# Fitting an antibody to a phage integrase surface

The binder covers a patch of helices and loops on a phage integrase family protein from Burkholderia. Much of the patch is nonpolar and rich in alanine, whose small side chain leaves the backbone within reach. Arginine and asparagine add polar groups.

Target sequence, possibly a single domain: MEASLVEAPRLEHTLEGWFDARLVERLAAAGVATFAQLLALMRARRQRWYNAVPRLGKIGAQRLTDFIAQHPDTLGYL

Starting antibody Fv: VH: EVQLQQSGPELVQPGASVKISCKTSGYTFDDYPMHWVKQSHGKSLEWIGGIDVSDGETSYKQSFKDKATLTVDKSSSTAYMELNSLTSEDSAVYYCATDNFAYWGQGTLVTVSA VL: DILLTQSPAILSVSPGERVSFSCRASQSVLKFFHWFQQRINGSPRLLIEYATTLLSGIPSRFSGSGSGTDFTLTINSVESEDIADYYCQQIFQEPLTFGSGTKLEIK

Predicted structure:
Amino acid sequence: MEASLVEAPRLEHTLEGWFDARLVERLAAAGVATFAQLLALMRARRQRWYNAVPRLGKIGAQRLTDFIAQHPDTLGYL
Amino acid sequence: EVQLQQSGPELVQPGASVKISCKTSGYTFDDYPMHWVKQSHGKSLEWIGGIDVSDGETSYKQSFKDKATLTVDKSSSTAYMELNSLTSEDSAVYYCATDNFAYWGQGTLVTVSA
Amino acid sequence: DILLTQSPAILSVSPGERVSFSCRASQSVLKFFHWFQQRINGSPRLLIEYATTLLSGIPSRFSGSGSGTDFTLTINSVESEDIADYYCQQIFQEPLTFGSGTKLEIK
């Protein structure tokens, strides 16, 4: 199987390549470059975390939340 | 042009309540949460709480949870803050602010006299 | 709560001098950090958002730097219109908090 060639997302990974480049740039402008930092923001701000990020709407935020929820073994639970 | 126009100054007795309005224009009211900030004379700024305009969901600094009530009226694009059971400690200027604090109202002076 | 410590409380400088305002957070706020100017009898005015981004309409003599816990606002050549109180703010974690302010005076 090719599972060894497809890496699951990890906390230390940068967000580039996982999400749309414009979204990644908006997060990086606020200092969110890795999954660990993204999770830290989500936990600190809770349900409305995306309101703190420039031009990030509910739909884009849901995509990020859904992606994290698909990888609890490597990213943990929100 | 984005504008946040607050209601005028209030002079009230201890124990009373006041309701401050913040009428918005120049942007889509639902796009950003509304925040409220207290500034006592000669003191720093203190975040009171915020309200998500889209669904009315609120969050408050713990010290204001029993003091302030935040609401919105989407039909008039107006946010409100009600302060109850006023004491002299509530005398301050109160601001509304939105778009992650990029836009502020002009402030509403509340004076609680003995 | 995240405590923001601004220093010094008062900066007194001559026109044309470079001045820096310091703000330290009690824990990392990444770049979820803002700088405000408040002139006498005025509302707070956002100068720098997300630690380093200059707002449209703010003079280019203002700049911001830092990430995490240590943040600096710099005016590279102070003008008389810059007389004001300056506040830092974090928006990383609720409750949102402000520093106690630094007053800029012109000698």
């Amino acid at each position: 199987m090719e599972a060894s060639l497809v890496e699951a997302p990890r906390l230390e990974h940068t967000l580039e390549g996982w999400f749309d480049a414009r979204l990644v740039e908006r997060l990086a402008a606020a200092g969110v470059a890795t999954f660990a930092q993204l999770l830290a923001l989500m936990r600190a701000r809770r349900q409305r975390w995306y309101n703190a990020v420039p031009r990030l709407g509910k739909i884009g935020a849901q995509r990020l939340t859904d992606f994290i929820a698909q990888h609890p073994d490597t990213l943990g639970y929100l | 042009e984005v504008q946040l126009q607050q209601s005028g100054p209030e002079l009230v007795q201890p124990g009373a309540s006041v309701k401050i309005s913040c009428k918005t224009s120049g942007y889509t009211f639902d796009d950003y949460p509304m925040h409220w900030v207290k500034q006592s004379h000669g003191k720093s700024l203190e975040w009171i709480g915020g309200i998500d305009v889209s669904d009315g969901e609120t969050s408050y600094k713990q010290s204001f949870k029993d003091k302030a009530t935040l609401t919105v009226d989407k039909s008039s694009s107006t946010a409100y803050m009600e302060l109850n059971s006023l004491t002299s400690e509530d005398s301050a200027v109160y601001y509304c602010a939105t778009d992650n604090f990029a836009y502020w109202g002009q402030g509403t002076l509340v004076t609680v006299s003995a | 709560d995240i405590l923001l410590t601004q220093s010094p409380a008062i900066l007194s400088v001559s026109p044309g001098e470079r001045v820096s305002f310091s703000c330290r957070a009690s824990q990392s706020v990444l770049k979820f950090f803002h700088w405000f100017q408040q002139r006498i009898n005025g509302s707070p005015r956002l100068l720098i958002e997300y630690a380093t981004t200059l707002l449209s309409g703010i003079p280019s003599r203002f700049s911001g730097s830092g990430s995490g816990t240590d943040f600096t606002l710099t005016i590279n050549s102070v003008e008389s219109e810059d007389i004001a109180d300056y506040y830092c703010q974090q928006i990383f974690q609720e409750p949102l908090t402000f520093g106690s302010g630094t007053k800029l005076e012109i000698k």

HC and LC mark the binder's heavy and light chains, each numbered sequentially rather than by an antibody scheme. Residues without either label belong to the target. Every structure and binding effect here is computed, and none is measured. Each round mutates the working design, the best so far, and is compared with it.

## Round 1: HC Asp30Thr

HC Asp30, in CDR-H1, has no lasting contact with the target. With threonine there, predicted affinity is higher, and the mutation enters the working design. Threonine makes no lasting contact either, so the contacts do not explain the gain.

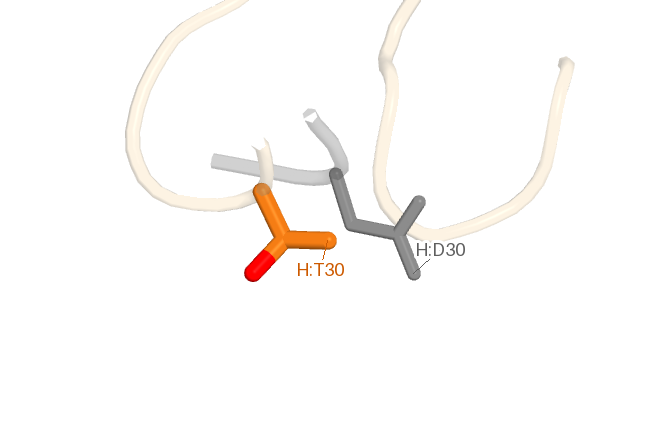
HC Asp30Thr has no target residue near enough to draw; in all close-ups the old side chain is gray, the new one orange and the target blue. Each close-up shows one of several predicted models, with close polar atoms joined by dashes; the discussion ignores those that don't recur across predictions.

## Round 2: LC Tyr50Phe

LC Tyr50, in CDR-L2, rests against Ala30 and Pro54 and hydrogen-bonds to the backbone of Ala52. Predicted affinity is far lower with phenylalanine, so tyrosine stays.

The new ring keeps the packing but loses the hydrogen bond. Since the two residues differ only by a hydroxyl, that bond probably matters greatly.

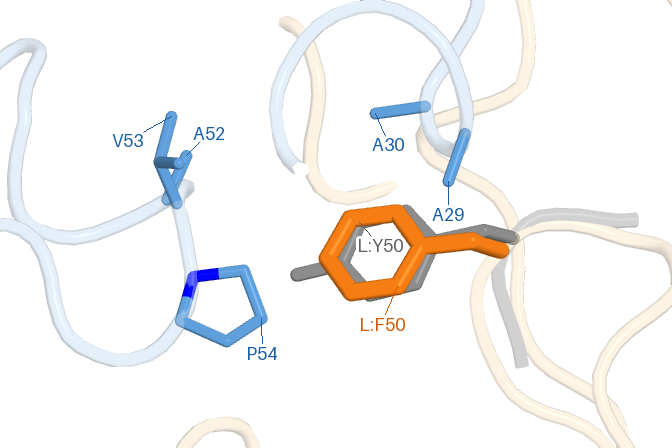
LC Tyr50Phe, with Ala30, Ala52 and Pro54.

## Round 3: HC Ile51Tyr + LC Gln93His

HC Ile51, in CDR-H2, does not engage the target, while LC Gln93, in CDR-L3, touches Ala44. The pair gives lower predicted affinity and is dropped.

LC His93 still touches Ala44, HC Tyr51 finds no partner, and HC Asp52 gains a hydrogen bond to Asn51. These contacts do not account for the loss, which could come from either mutation.

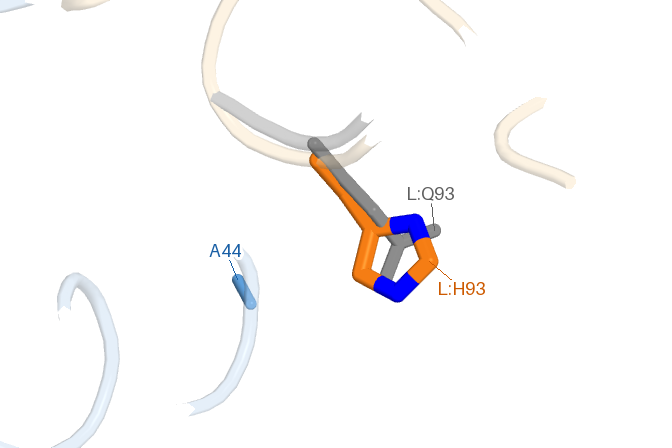
LC Gln93His beside Ala44.

## Round 4: HC Val53Pro + HC Asn100His

HC Val53, in CDR-H2, makes no persistent contact. HC Asn100, in CDR-H3, hydrogen-bonds to the backbone of Asn51. Predicted affinity is higher, and both mutations are carried forward.

HC His100 lies against Ala52 in place of that bond, and HC Pro53 stays off the target. Proline may help by stiffening its loop, but this round cannot separate the two effects.

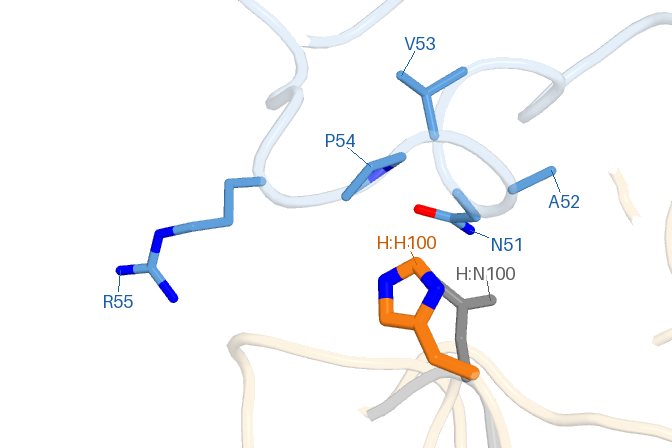
HC Asn100His near Asn51, Ala52 and Val53.

## Round 5: LC Tyr50Ser + LC Phe92His

LC Tyr50 meets Ala30, Pro54 and the Ala52 backbone, and LC Phe92, in CDR-L3, covers Ala40, Leu41 and Ala44. This combination has far lower predicted affinity and is discarded.

The complex cannot be modelled reliably, so the new contacts are unknown. Serine is probably too short to put its hydroxyl where tyrosine does, and histidine may be too polar for a patch of alanine and leucine.

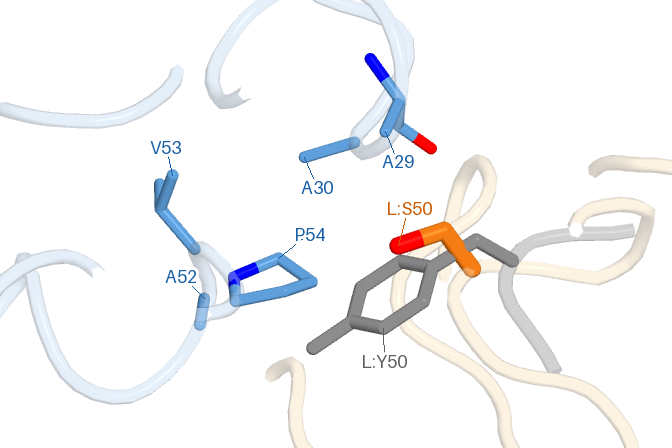
LC Tyr50Ser, with Ala30, Ala52 and Pro54.

## Round 6: HC Pro33Val + LC Leu96Ile

HC Pro33, in CDR-H1, sits against Asn51, and LC Leu96, in CDR-L3, only grazes Arg45. Predicted affinity is about the same, so the working design stands.

HC Val33 keeps the Asn51 contact, while LC Ile96 no longer reaches the target consistently. Both swaps preserve nonpolar character and approximate size, which may explain the tolerance.

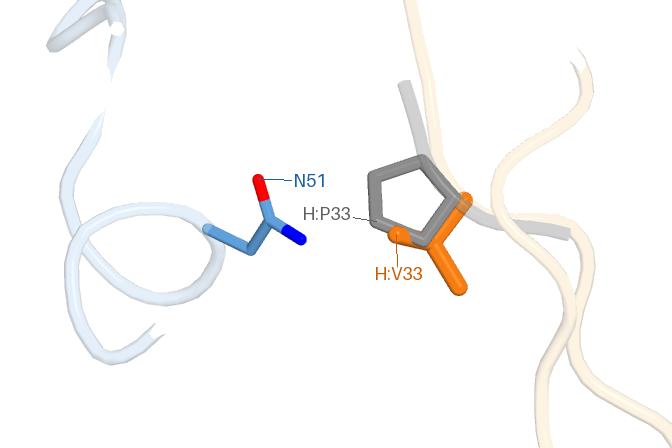
HC Pro33Val beside Asn51.

## Round 7: HC Pro33His + HC Asp55Glu

HC Pro33 touches Asn51, and HC Asp55, in CDR-H2, forms a salt bridge with Arg48. The pair leaves predicted affinity essentially unchanged and is not kept.

HC His33 contacts Arg48 and Asn51 and hydrogen-bonds to the latter. HC Glu55 pairs with Lys58 instead of Arg48. Gains and losses may cancel, or both may be small.

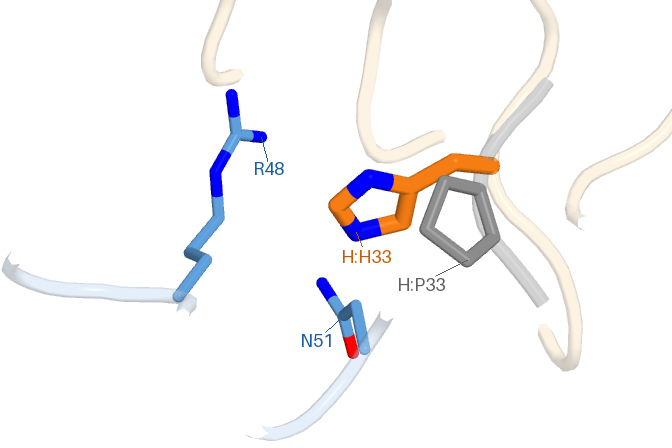
HC Pro33His, with Arg48 and Asn51.

## Round 8: HC Pro33Tyr

Tyrosine now replaces the same proline beside Asn51. Predicted affinity is far lower, and proline remains.

HC Tyr33 still touches Asn51, so no lost contact explains the result. Valine and histidine were tolerated, each alongside another mutation, which suggests that tyrosine may be too large here.

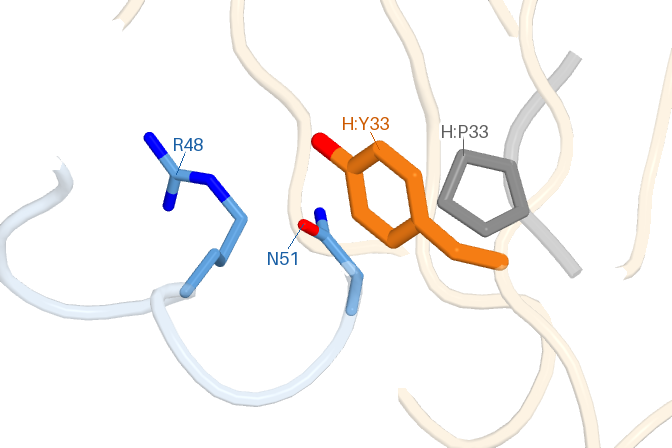
HC Pro33Tyr, with Arg48 and Asn51.

## Round 9: LC Tyr50Glu

This mutation puts an acid in place of the ring that meets Ala30 and Pro54 and bonds to the Ala52 backbone. The result is far lower predicted affinity, and it is set aside.

LC Glu50 touches Ala29, Ala30 and Pro54, and HC His100 adds contacts with Val53 and Pro54. As with phenylalanine, however, the bond to Ala52 is gone. Extra packing apparently cannot replace it, and a charge among nonpolar residues may add to the cost.

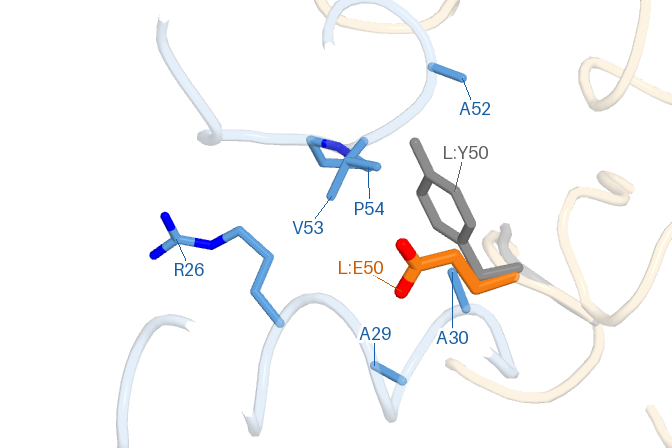
LC Tyr50Glu, with Ala29, Ala30, Ala52 and Pro54.

## Round 10: LC Leu30Asn + LC Phe92Tyr

LC Leu30, in CDR-L1, leans on Gly31 and Gln37, while LC Phe92 covers Ala40, Leu41 and Ala44. Predicted affinity comes out far lower, and neither mutation is kept.

LC Asn30 hydrogen-bonds to the Gly31 backbone but leaves Gln37, and LC Tyr92 loses Ala40. LC Lys31 gives up its packing and backbone hydrogen bond with Ala30, and LC Phe32 loses Val53. HC His100 gains contact with Pro54 and a bond to the Val53 backbone. The added polarity seems to unsettle the light chain's fit, though either mutation could be responsible.

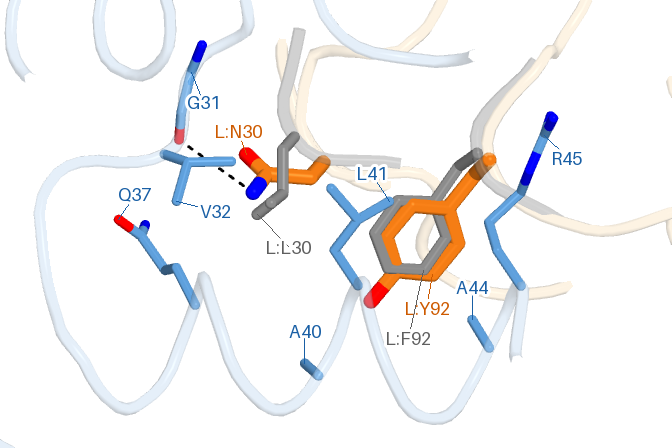
LC Leu30Asn + LC Phe92Tyr, with Gly31, Gln37, Ala40, Leu41 and Ala44.

## Round 11: LC Ile91Leu + LC Phe92Leu

LC Ile91 hydrogen-bonds through its backbone to Arg45, and its neighbor LC Phe92 lies over Ala40, Leu41 and Ala44. With both as leucine, predicted affinity is far lower, so the originals stay.

No trustworthy binding geometry emerges. Both replacements are nonpolar, which suggests that shape matters in this loop as well as hydrophobicity.

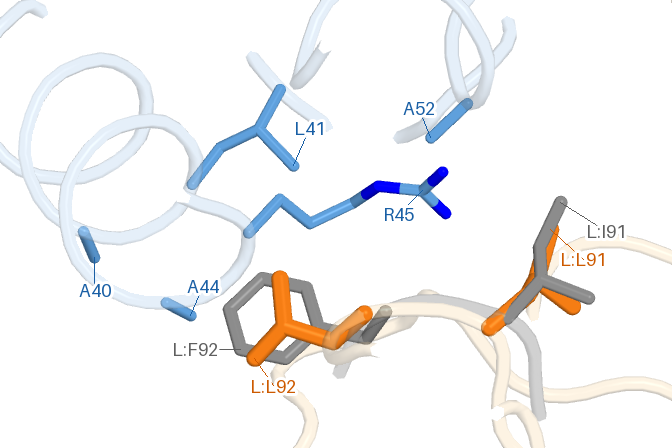
LC Ile91Leu + LC Phe92Leu, with Leu41, Ala44, Arg45 and Ala52.

## Round 12: HC His100Asp

HC His100 rests on Ala52. Aspartate makes little difference to predicted affinity, and histidine is retained.

HC Asp100 has no stable target contact, so the histidine's packing seems to contribute little. This hints that HC Pro53 mattered in round 4, although proline was never tried alone.

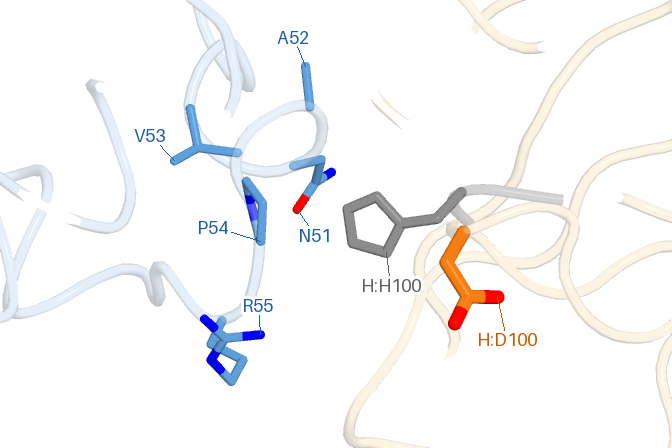
HC His100Asp near Asn51, Ala52 and Val53.

## Round 13: LC Phe32Trp + LC Leu96Tyr

LC Phe32, in CDR-L1, nestles among Ala30, Val32, Leu41, Ala52 and Val53, while LC Leu96 brushes Arg45. Predicted affinity is far lower for this pair, which is discarded.

The binder shifts on the target. LC Trp32 loses Val32 and Val53, and LC Tyr96 hydrogen-bonds to Arg45 and Asn51. The heavy chain picks up contacts with the target's Tyr50, Arg55 and Gly57, but HC Asp52 and HC Asp55 lose their salt bridges to Arg48, and LC Leu30 leaves Gln37. One or both larger side chains probably push the binder out of its close fit.

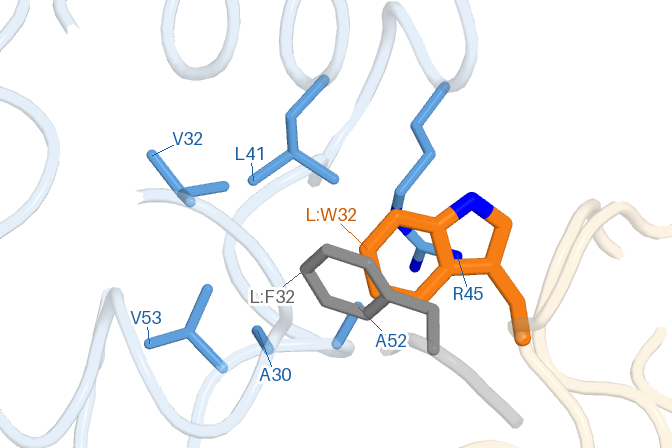
LC Phe32Trp, with Ala30, Val32, Leu41, Ala52 and Val53.

## Round 14: LC Phe92Met

Methionine replaces the ring over Ala40, Leu41 and Ala44. Predicted affinity is lower, so phenylalanine stays.

LC Met92 touches the same residues. A flexible chain probably covers this patch less well than a rigid, flat, nonpolar ring. That fits the losses with histidine, tyrosine and leucine, though each of those came with another mutation.

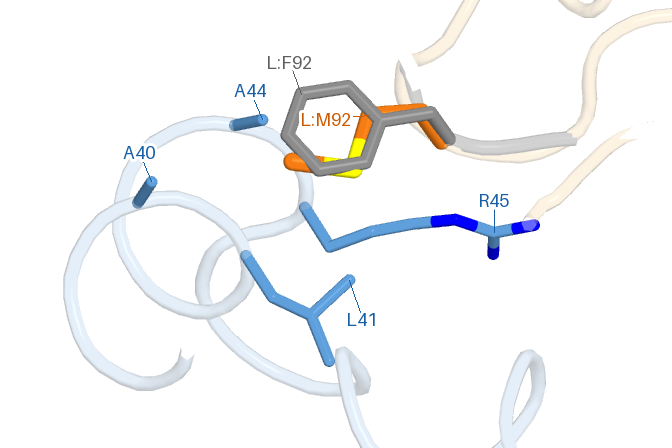
LC Phe92Met, with Ala40, Leu41 and Ala44.

## Round 15: HC Gly56Asp

HC Gly56, in CDR-H2, does not engage the target. Predicted affinity holds about level with aspartate, and the working design is unchanged. The new acid finds no partner on the target, which likely explains its lack of effect.

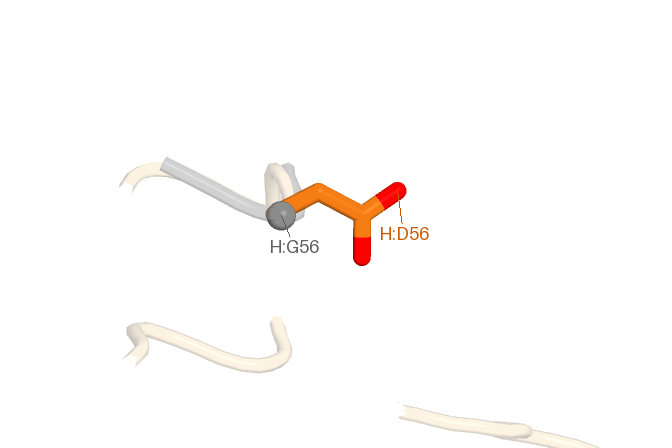
HC Gly56Asp, with no target residue near enough to draw.

## Round 16: HC Tyr32Leu + HC Asp52Tyr

HC Tyr32, in CDR-H1, makes no regular contact, while HC Asp52, in CDR-H2, forms a salt bridge with Arg48. Together the mutations give higher predicted affinity, and both are adopted.

HC Leu32 remains off the target, and HC Tyr52 lies against Arg48 and Asn51. An aromatic ring can pack well along arginine, and HC Asp55 and HC Glu57 supply salt bridges to Arg48 in this design. That is a plausible source of the gain, but neither mutation was tried alone.

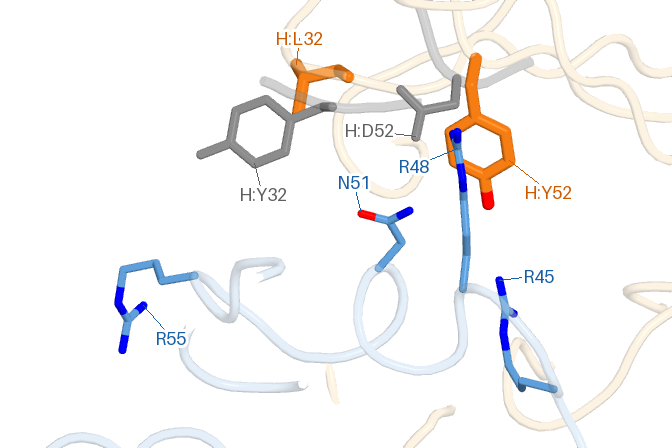
HC Tyr32Leu + HC Asp52Tyr, with Arg45, Arg48, Asn51 and Arg55.

## The final design

The best design comes from round 16: VH: EVQLQQSGPELVQPGASVKISCKTSGYTFTDLPMHWVKQSHGKSLEWIGGIYPSDGETSYKQSFKDKATLTVDKSSSTAYMELNSLTSEDSAVYYCATDHFAYWGQGTLVTVSA VL: DILLTQSPAILSVSPGERVSFSCRASQSVLKFFHWFQQRINGSPRLLIEYATTLLSGIPSRFSGSGSGTDFTLTINSVESEDIADYYCQQIFQEPLTFGSGTKLEIK

It carries HC Asp30Thr + HC Tyr32Leu + HC Asp52Tyr + HC Val53Pro + HC Asn100His, with the light chain unchanged. Its predicted affinity is far higher than that of the starting design, and its interface is modelled with confidence. In this model, HC His100 hydrogen-bonds to the Asn51 backbone.

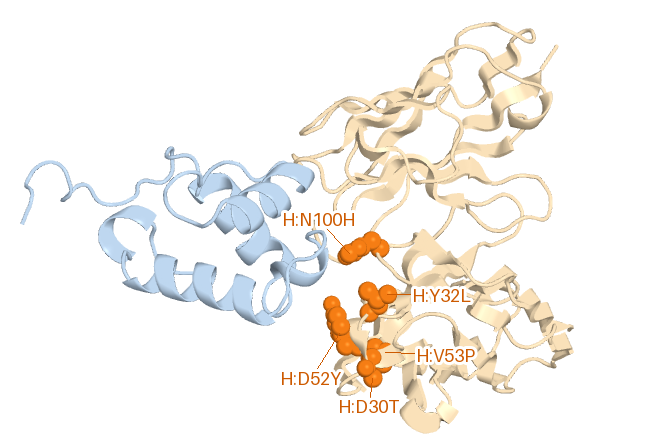
The whole final complex, with the target pale blue, the binder pale orange and the mutated side chains as orange spheres.

## What this target wants

The predictions favor a closely fitted light chain on the nonpolar patch. The clearest preferences are for LC Tyr50, with its hydrogen bond to the Ala52 backbone, and LC Phe92, with its ring over Ala40, Leu41 and Ala44. Paired mutations also support keeping LC Phe32 and nonpolar residues of the original shape at LC positions 30 and 91. LC Lys31 and LC Ile91 add hydrogen bonds through their backbones.

The heavy chain allows more variation. The best predicted arrangement places HC Tyr52 against Arg48 and Asn51, with acids at HC positions 55 and 57 pairing with Arg48. It also keeps HC Thr30, HC Leu32 and HC Pro53, whose roles the contacts leave unexplained. HC position 100 accepts histidine or aspartate.

The predictions argue against removing the LC Tyr50 hydroxyl, replacing LC Phe92, enlarging LC positions 32 and 96 together, or placing tyrosine at HC position 33. They also discourage trading a close nonpolar fit for new hydrogen bonds, since several designs gain such bonds and still have lower predicted affinity.